# Design review: a minibinder against UPF0149 protein WN56_05530

The target was the UPF0149 protein WN56_05530 from Salinivibrio. Its site combined a loop with accessible backbone groups and a hydrophobic, largely helical patch bordered by acidic residues.

Target sequence: MTDTRLPAYATTADTLRADSLAVTPAEMHGLIAGMLSGGLELEDGSWLTMLYDYTHQGMGWPTESKTLALQSYHQLKAQLTGSDLDLDIYVPDDEQSGVVARAEALVEWINAFLAGVGLIGTKGRTLSKDVTEALGDLKDVAQLGVDEDGDMQEQAELLEQVVEHVRVCSMVVHAELGARPDRDDTPKTLH

Starting minibinder, 75 residues: SRARAIIRVAEELVREARSEEAREFFERLLRIARKFPEAGKGKGVEQYARYFIELNPKFISYEEFERRAEEAERR

Here is the predicted structure of the unmutated complex.
């Protein structure tokens, strides 16, 4: 099996910055997760154009950063369409970068996720109570901050509970809105 | 199956609930637990149930929930 794991967060952040992209790894990964969870068709390559439009005024990404976006897309597609609850949230490790950096990246991830869902759109469908509550919880988490004057160990423990909640909410959205791998109703060649 | 047993226990807990708060808690568990198998994530139902119950274990401990799920699966 080919290893599809992403590099360390800081390595990806350095690459995006060196390529003059204004997005963080959390924003890149969250946006793609949001598009997939919002219903992006599994063989639809247009997510890359949407990424370019949203992040770079329609201009393509340089090769090294584009490779990271492709790696993110393939990892996320596998995790979201798999049979387990194994979605990873791409944020820095708190032991190396600290609780504040990890929390800030989580907020970036969530906001990008919500934007990705919005780019795909609901197509006028009424969302279930489960999805409405999951999206509401994501919005609420994105408003939270770390108490820098508080006990950092307690903040780190709380943050991990919040990260787990974000993972679950995201997968609930995908479970309802995401495309299914075993039902391809898209015309194969003529449309 | 394990996912089916977990869903059955969640259905029982909705019926047994003695407060509106408990009923709403177990109804949310049940709705979401049913959603994951429909999306191809049936192996994740147990992980989800543990996560959700542990958010507010005053309604039931996960140990008791798991015991009931094991009993239901053996039937």
């Amino acid at each position: 099996m080919t290893d599809t794991r992403l590099p360390a967060y800081a390595t990806t952040a350095d690459t995006l910055r060196a390529d003059s992209l204004a997005v963080t790894p959390a924003e890149m990964h969250g946006l793609i997760a949001g598009m997939l969870s919002g219903g992006l068709e599994l063989e639809d390559g247009s997510w890359l154009t949407m990424l370019y439009d949203y992040t770079h005024q329609g201009m393509g990404w340089p090769t090294e950063s584009k490779t990271l976006a492709l790696q993110s897309y393939h990892q996320l597609k596998a995790q979201l369409t798999g049979s387990d609850l194994d979605l990873d949230i791409y944020v820095p490790d708190d032991e190396q970068s600290g609780v504040v950096a990890r929390a800030e990246a989580l907020v970036e991830w969530i906001n990008a996720f919500l934007a990705g869902v919005g780019l795909i759109g609901t197509k006028g469908r009424t969302l279930s109570k489960d999805v409405t509550e999951a999206l509401g919880d994501l919005k609420d988490v994105a408003q939270l901050g770390v108490d820098e004057d508080g006990d950092m160990q307690e903040q780190a423990e709380l943050l991990e509970q919040v990260v787990e909640h974000v993972r679950v909410c995201s997968m609930v959205v995908h479970a309802e809105l995401g495309a299914r791998p075993d039902r391809d109703d898209t015309p194969k060649t003529l449309h | 199956s394990r996912a089916r047993a977990i869903i059955r226990v969640a259905e029982e807990l909705v019926r047994e609930a003695r407060s509106e708060e408990a009923r709403e808690f177990f109804e949310r568990l049940l709705r979401i637990a049913r959603k994951f198998p429909e999306a191809g994530k049936g192996k994740g139902v147990e992980q989800y149930a543990r996560y959700f119950i542990e958010l507010n274990p005053k309604f039931i401990s996960y140990e008791e929930f798991e015991r009931r799920a094991e009993e239901a699966e053996r039937r």

At the start, binder K41, K43 and G44 engaged the target's Q79–L85 stretch, where a helix runs into the loop. Binder F36, A39, Y48 and Y51 covered the patch formed by target L85, V168, M171, V172 and A175. Binder R28, R31 and K35 paired with the acidic border, including target D130, E133 and E176.

All structures and outcomes here were computed by a structure prediction model, and real binding may differ. Each trial modified the best design so far, called the template.

## Trial 1: G42T+K43R

G42T+K43R far outperformed the starting design in silico. Binder R43 kept the lysine's backbone hydrogen bond to target S83, adding further hydrogen bonding to S83 and a salt bridge to D84. T42 gained a backbone bond to S83, and binder Q47 bonded to D84. Arginine's broad, donor-rich tip probably suited this polar, acidic loop, although neither change was tested alone. Both were carried forward.

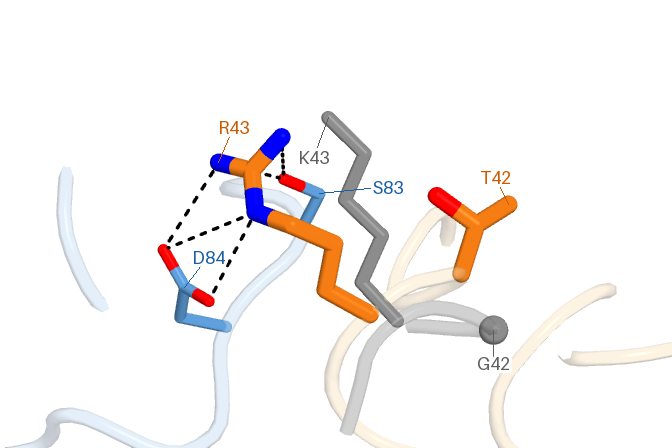
K43R and G42T beside target S83 and D84, with old side chains gray, new ones orange and target residues blue. Dashes in these pictures mark polar contacts in a single prediction; the text follows the consensus of the predictions, so the two can differ.

## Trial 2: K35Y+R43G

K35Y+R43G scored far below the template and was dropped. The model could not place this variant reliably, so its contacts were unknown. The changes removed the binder charges that had paired with target E176 and D84, and glycine may also have loosened the binder's third helix.

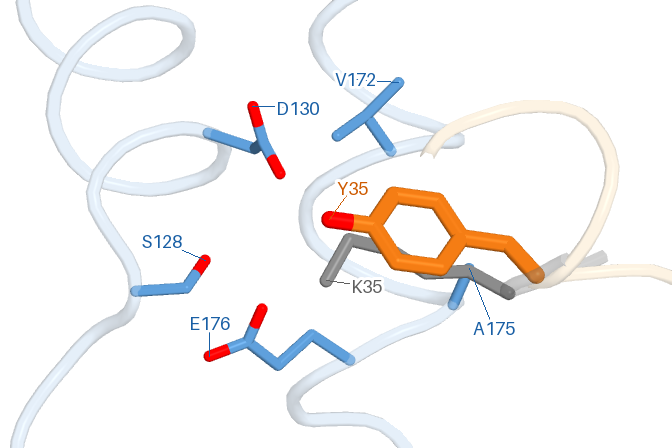
K35Y, overlaid on the earlier design's pose, near target D130, A175 and E176.

## Trial 3: K35I+K41N

K35I+K41N brought a large predicted loss, and the template stood. No dependable binding arrangement emerged. Binder K41 had hydrogen-bonded to the backbone of target Q79, L80, G82 and D84, a job for which asparagine, shorter and neutral, was probably ill suited. Removing K35's salt bridge to target E176 may have contributed.

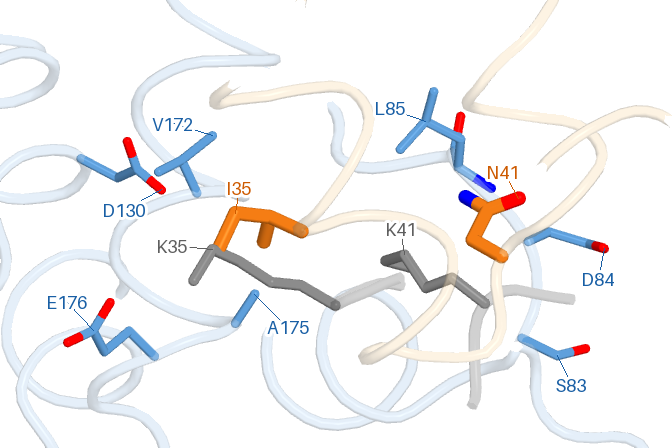
K41N and K35I with target S83–L85, D130, A175 and E176.

## Trial 4: E38R+T42E

E38R+T42E was predicted to be advantageous and became the template. Binder position 38 gave up a salt bridge to target R180, and position 42 lost its backbone bond to target S83, each keeping only a glancing contact. These contacts did not explain the gain.

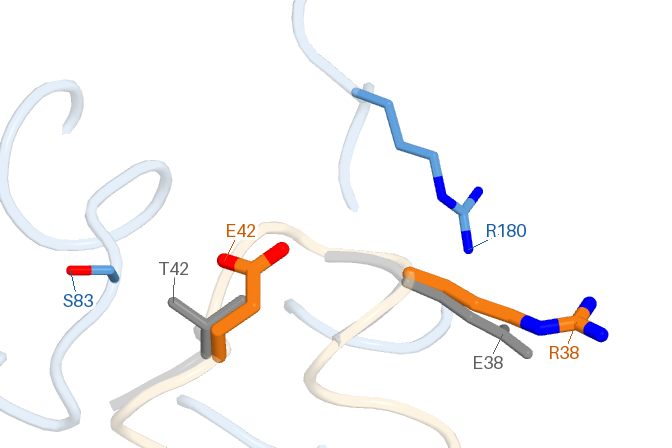
E38R and T42E near target R180 and S83.

## Trial 5: K35L+P37Y+R38E

K35L+P37Y+R38E scored above the template, and all three changes were adopted. Binder L35 traded salt bridges with target D130 and E176 for close contact with A175 and E176, plausibly extending coverage of the hydrophobic patch. Y37 made no lasting target contact, though replacing proline may have steadied the second helix. The restored E38 only grazed target R180 and R183. The gain could not be assigned to any one change.

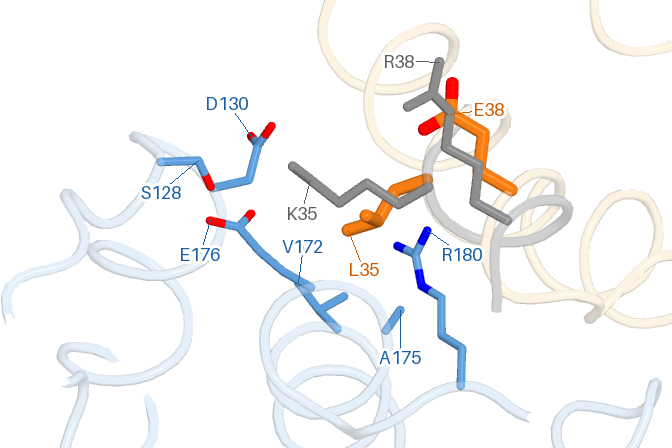
K35L and R38E with target D130, A175, E176 and R180.

## Trial 6: R31I+R43K+Q47Y

R31I+R43K+Q47Y was predicted to be severely damaging and was set aside. Binder I31 lost the salt bridge to target D130, and K43, though still positive, lost the one to D84. Y47 found hydrogen bonds to target E164 and R167 but abandoned glutamine's bonds to D84 and the L85 backbone. The new bonds apparently could not offset the losses at the loop and acidic border.

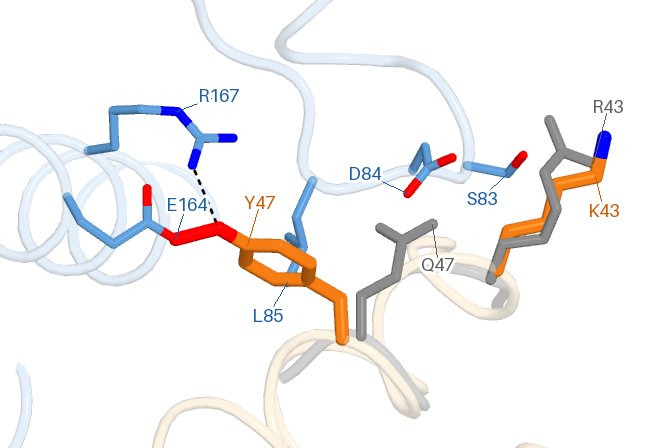
Q47Y and R43K among target S83, D84, L85, E164 and R167.

## Trial 7: L35N+G40P+E42H

With L35N+G40P+E42H, the design heavily underperformed the template in silico and was discarded. Its position on the target was uncertain. Asparagine put a polar group where binder L35 had rested against target A175 and E176. G40 and E42 had made only marginal contacts, but proline at 40 could have distorted the binder loop presenting K41.

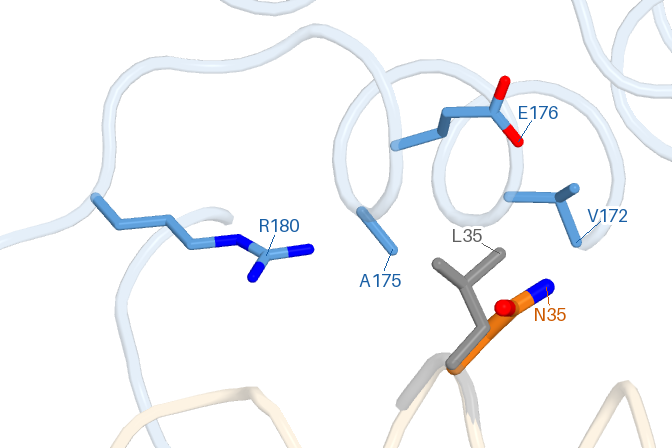
L35N, superimposed on the earlier design's pose, near target V172, A175 and E176.

## Trial 8: A39K+Y51F

A39K+Y51F fell far below the template, which was retained. Binder K39 still met target A175 but brought a positive charge close to R180. F51 stayed against target E164, H165 and V168, without the hydroxyl that had bonded to H165. Charge repulsion and the missing hydrogen bond were both plausible costs.

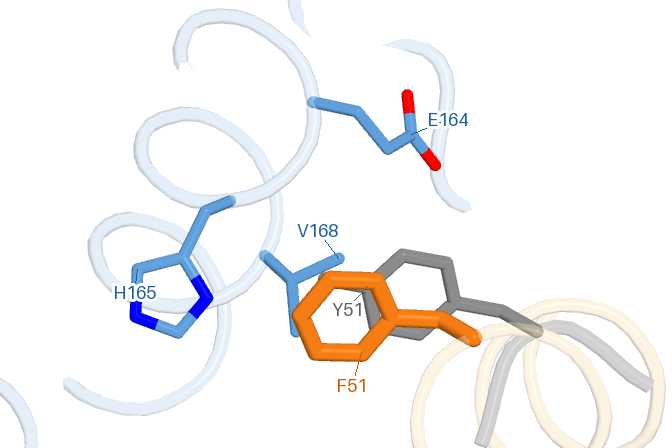
Y51F beside target E164, H165 and V168.

## Trial 9: F36L+E38R+R43K

F36L+E38R+R43K gave a predicted loss and was not kept. Binder F36 had spanned target L85, M171, V172 and A175, whereas the smaller leucine reached only L85. K43 again lacked the D84 salt bridge, and binder K41 and Q47 lost some of their hydrogen bonding. R38 skimmed target R180 and had been part of a gain in trial 4, making the other changes likelier causes.

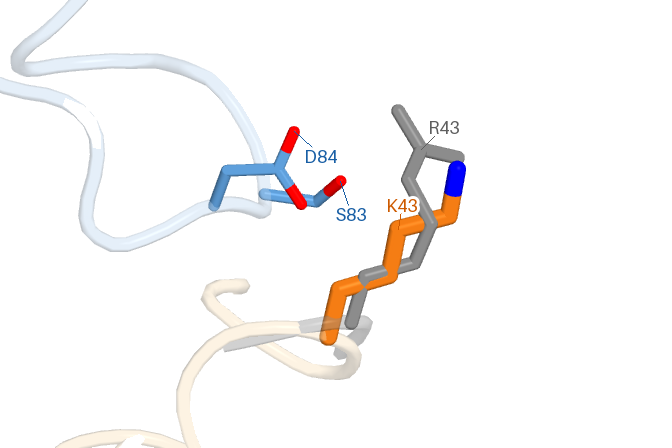
R43K next to target S83 and D84.

## Trial 10: R28P+L35Y

R28P+L35Y underperformed by a wide margin in silico, leaving the template in place. Binder P28 lost the salt bridge to target E133 and, lacking a backbone NH, probably strained the second helix. Y35 hydrogen-bonded to target D130 but gave up leucine's contacts with A175 and E176, so either change could have hurt.

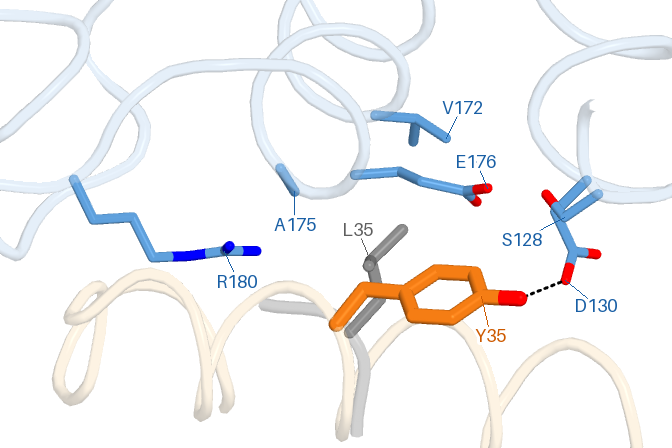
L35Y with target D130, V172, A175 and E176.

## Trial 11: R31E+L35F

For R31E+L35F the predicted loss was large, and neither change was adopted. The model found no trustworthy placement. Binder R31 had paired with target D130, so glutamate probably introduced repulsion there, despite the positive K129 nearby on the target. Phenylalanine may also have been too bulky for the space L35 occupied.

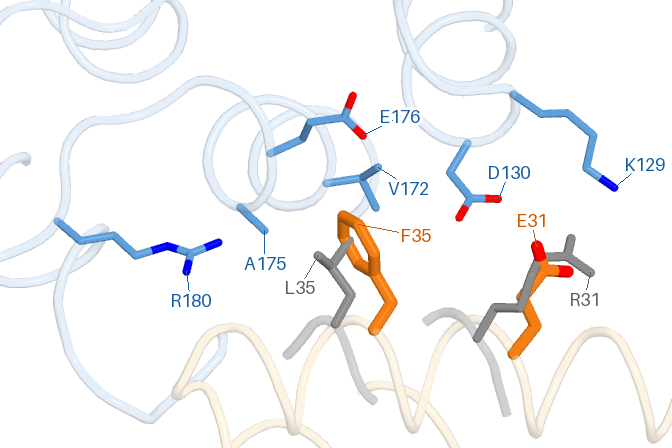
L35F and R31E near target K129, D130, A175 and E176.

## Trial 12: L35I+Q47A

L35I+Q47A was predicted to be strongly damaging, so the template was unchanged. Binder A47 made no persistent target contact, forfeiting glutamine's hydrogen bonds and close fit with target D84 and L85. I35 lay against target D130 and E176 but no longer A175. The lost hold on the loop was a plausible cause, though isoleucine's share was unresolved.

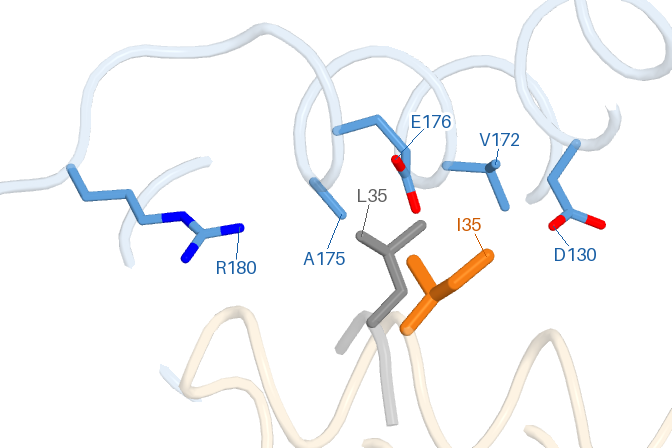
L35I beside target D130, A175 and E176.

## Trial 13: Y48R+Y51F

Y48R+Y51F scored far below the template and was dropped. The complex could not be modelled with confidence. Binder Y48 had covered target V168, a nonpolar surface probably unsuited to arginine's charge. F51 again removed the hydroxyl that bonded to target H165, as in trial 8, but neither trial isolated its effect.

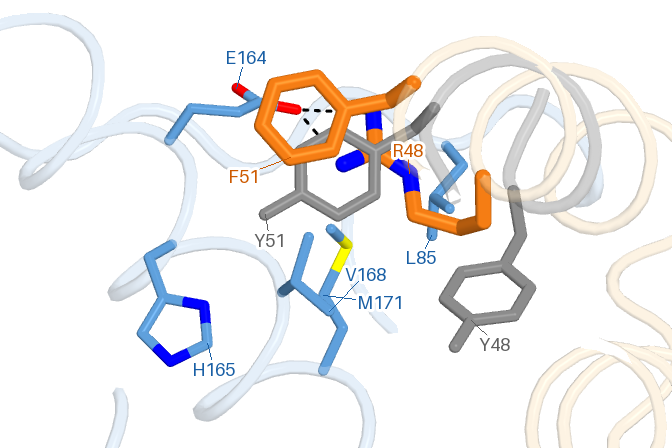
Y48R and Y51F with target E164, H165, V168 and M171.

## Trial 14: L35I+F36L

L35I+F36L produced a large predicted loss and was not carried forward. This time binder I35 retained contact with target A175 and E176, while L36 again lost M171, V172 and A175. Binder K41 also lost its bonds to the backbone of target Q79 and D84. Together with trial 9, this suggested that the F36 ring both filled the patch and helped seat K41.

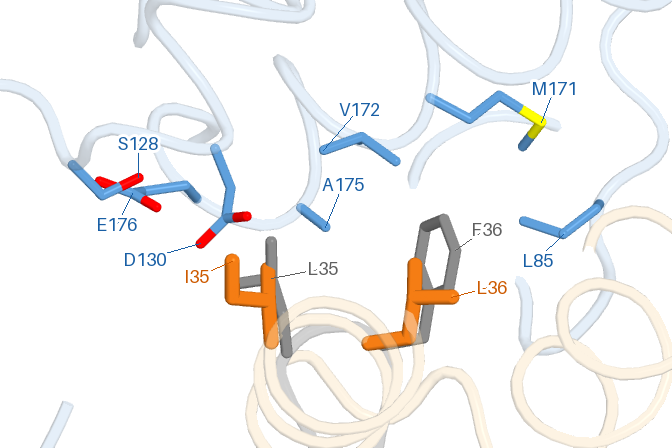
L35I and F36L among target L85, D130, M171, V172, A175 and E176.

## Trial 15: K41N+R43K

K41N+R43K greatly underperformed the template in silico and was discarded. With no reliable model of the complex, only earlier contacts offered an explanation. Asparagine probably could not reproduce binder K41's reach to the target backbone, and lysine at 43 had lacked the salt bridge to target D84 in earlier designs.

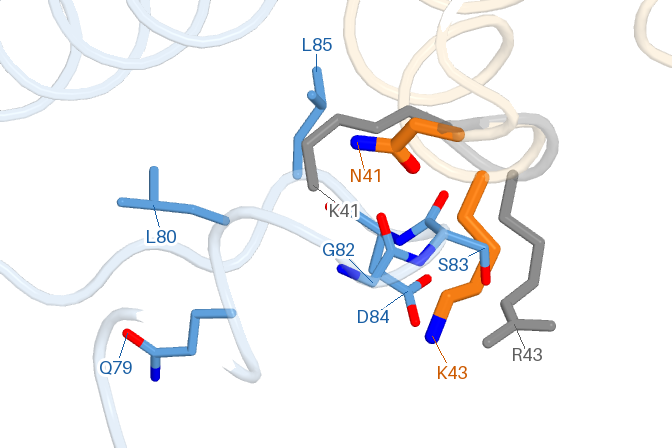
K41N and R43K, laid onto the earlier design's pose, with target Q79, L80 and G82–L85.

## The best design

The design from trial 5 was the best overall. It differed from the start by K35L+P37Y+G42E+K43R, scored far above it and had a confidently predicted interface.

Final sequence: SRARAIIRVAEELVREARSEEAREFFERLLRIARLFYEAGKERGVEQYARYFIELNPKFISYEEFERRAEEAERR

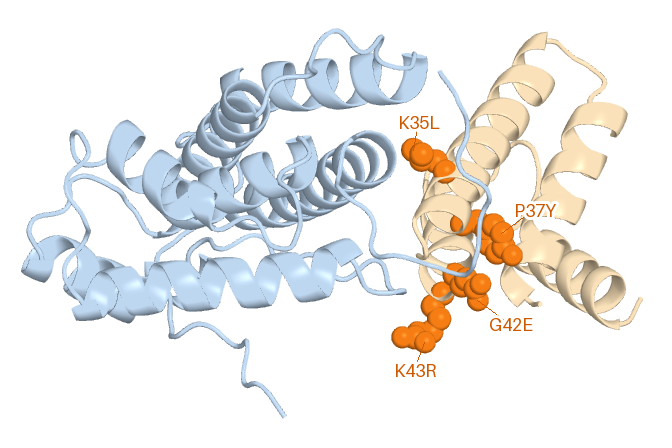
The final complex, with the target pale blue, the binder pale orange and side chains that differ from the start as orange spheres.

## What this target wants from a binder

Every trial combined changes, so preferences at single positions are inferences. At the target's Q79–L85 stretch, the predictions favored long hydrogen-bond donors on the binder: lysine at 41 for the backbone, arginine at 43 for S83 and D84, and glutamine at 47 for D84 and L85. Binder G44 added a backbone bond to S83.

Over the hydrophobic patch, they favored leucine at binder position 35, phenylalanine at 36, a small alanine at 39, and tyrosines at 48 and 51, the latter bonding to target H165. At the acidic border, they favored keeping binder R28 and R31 opposite target E133 and D130. Binder positions 37, 38 and 42 made little or no direct contact in the best design.

The predictions disfavored variants that shortened the loop-binding side chains, placed charge at binder position 39 or 48, removed the border arginines or introduced proline at 28 or 40. Even the conservative R43K, F36L, L35I and Y51F appeared only in designs that scored lower, suggesting that exact shape and hydrogen-bonding groups mattered more here than broad chemical similarity.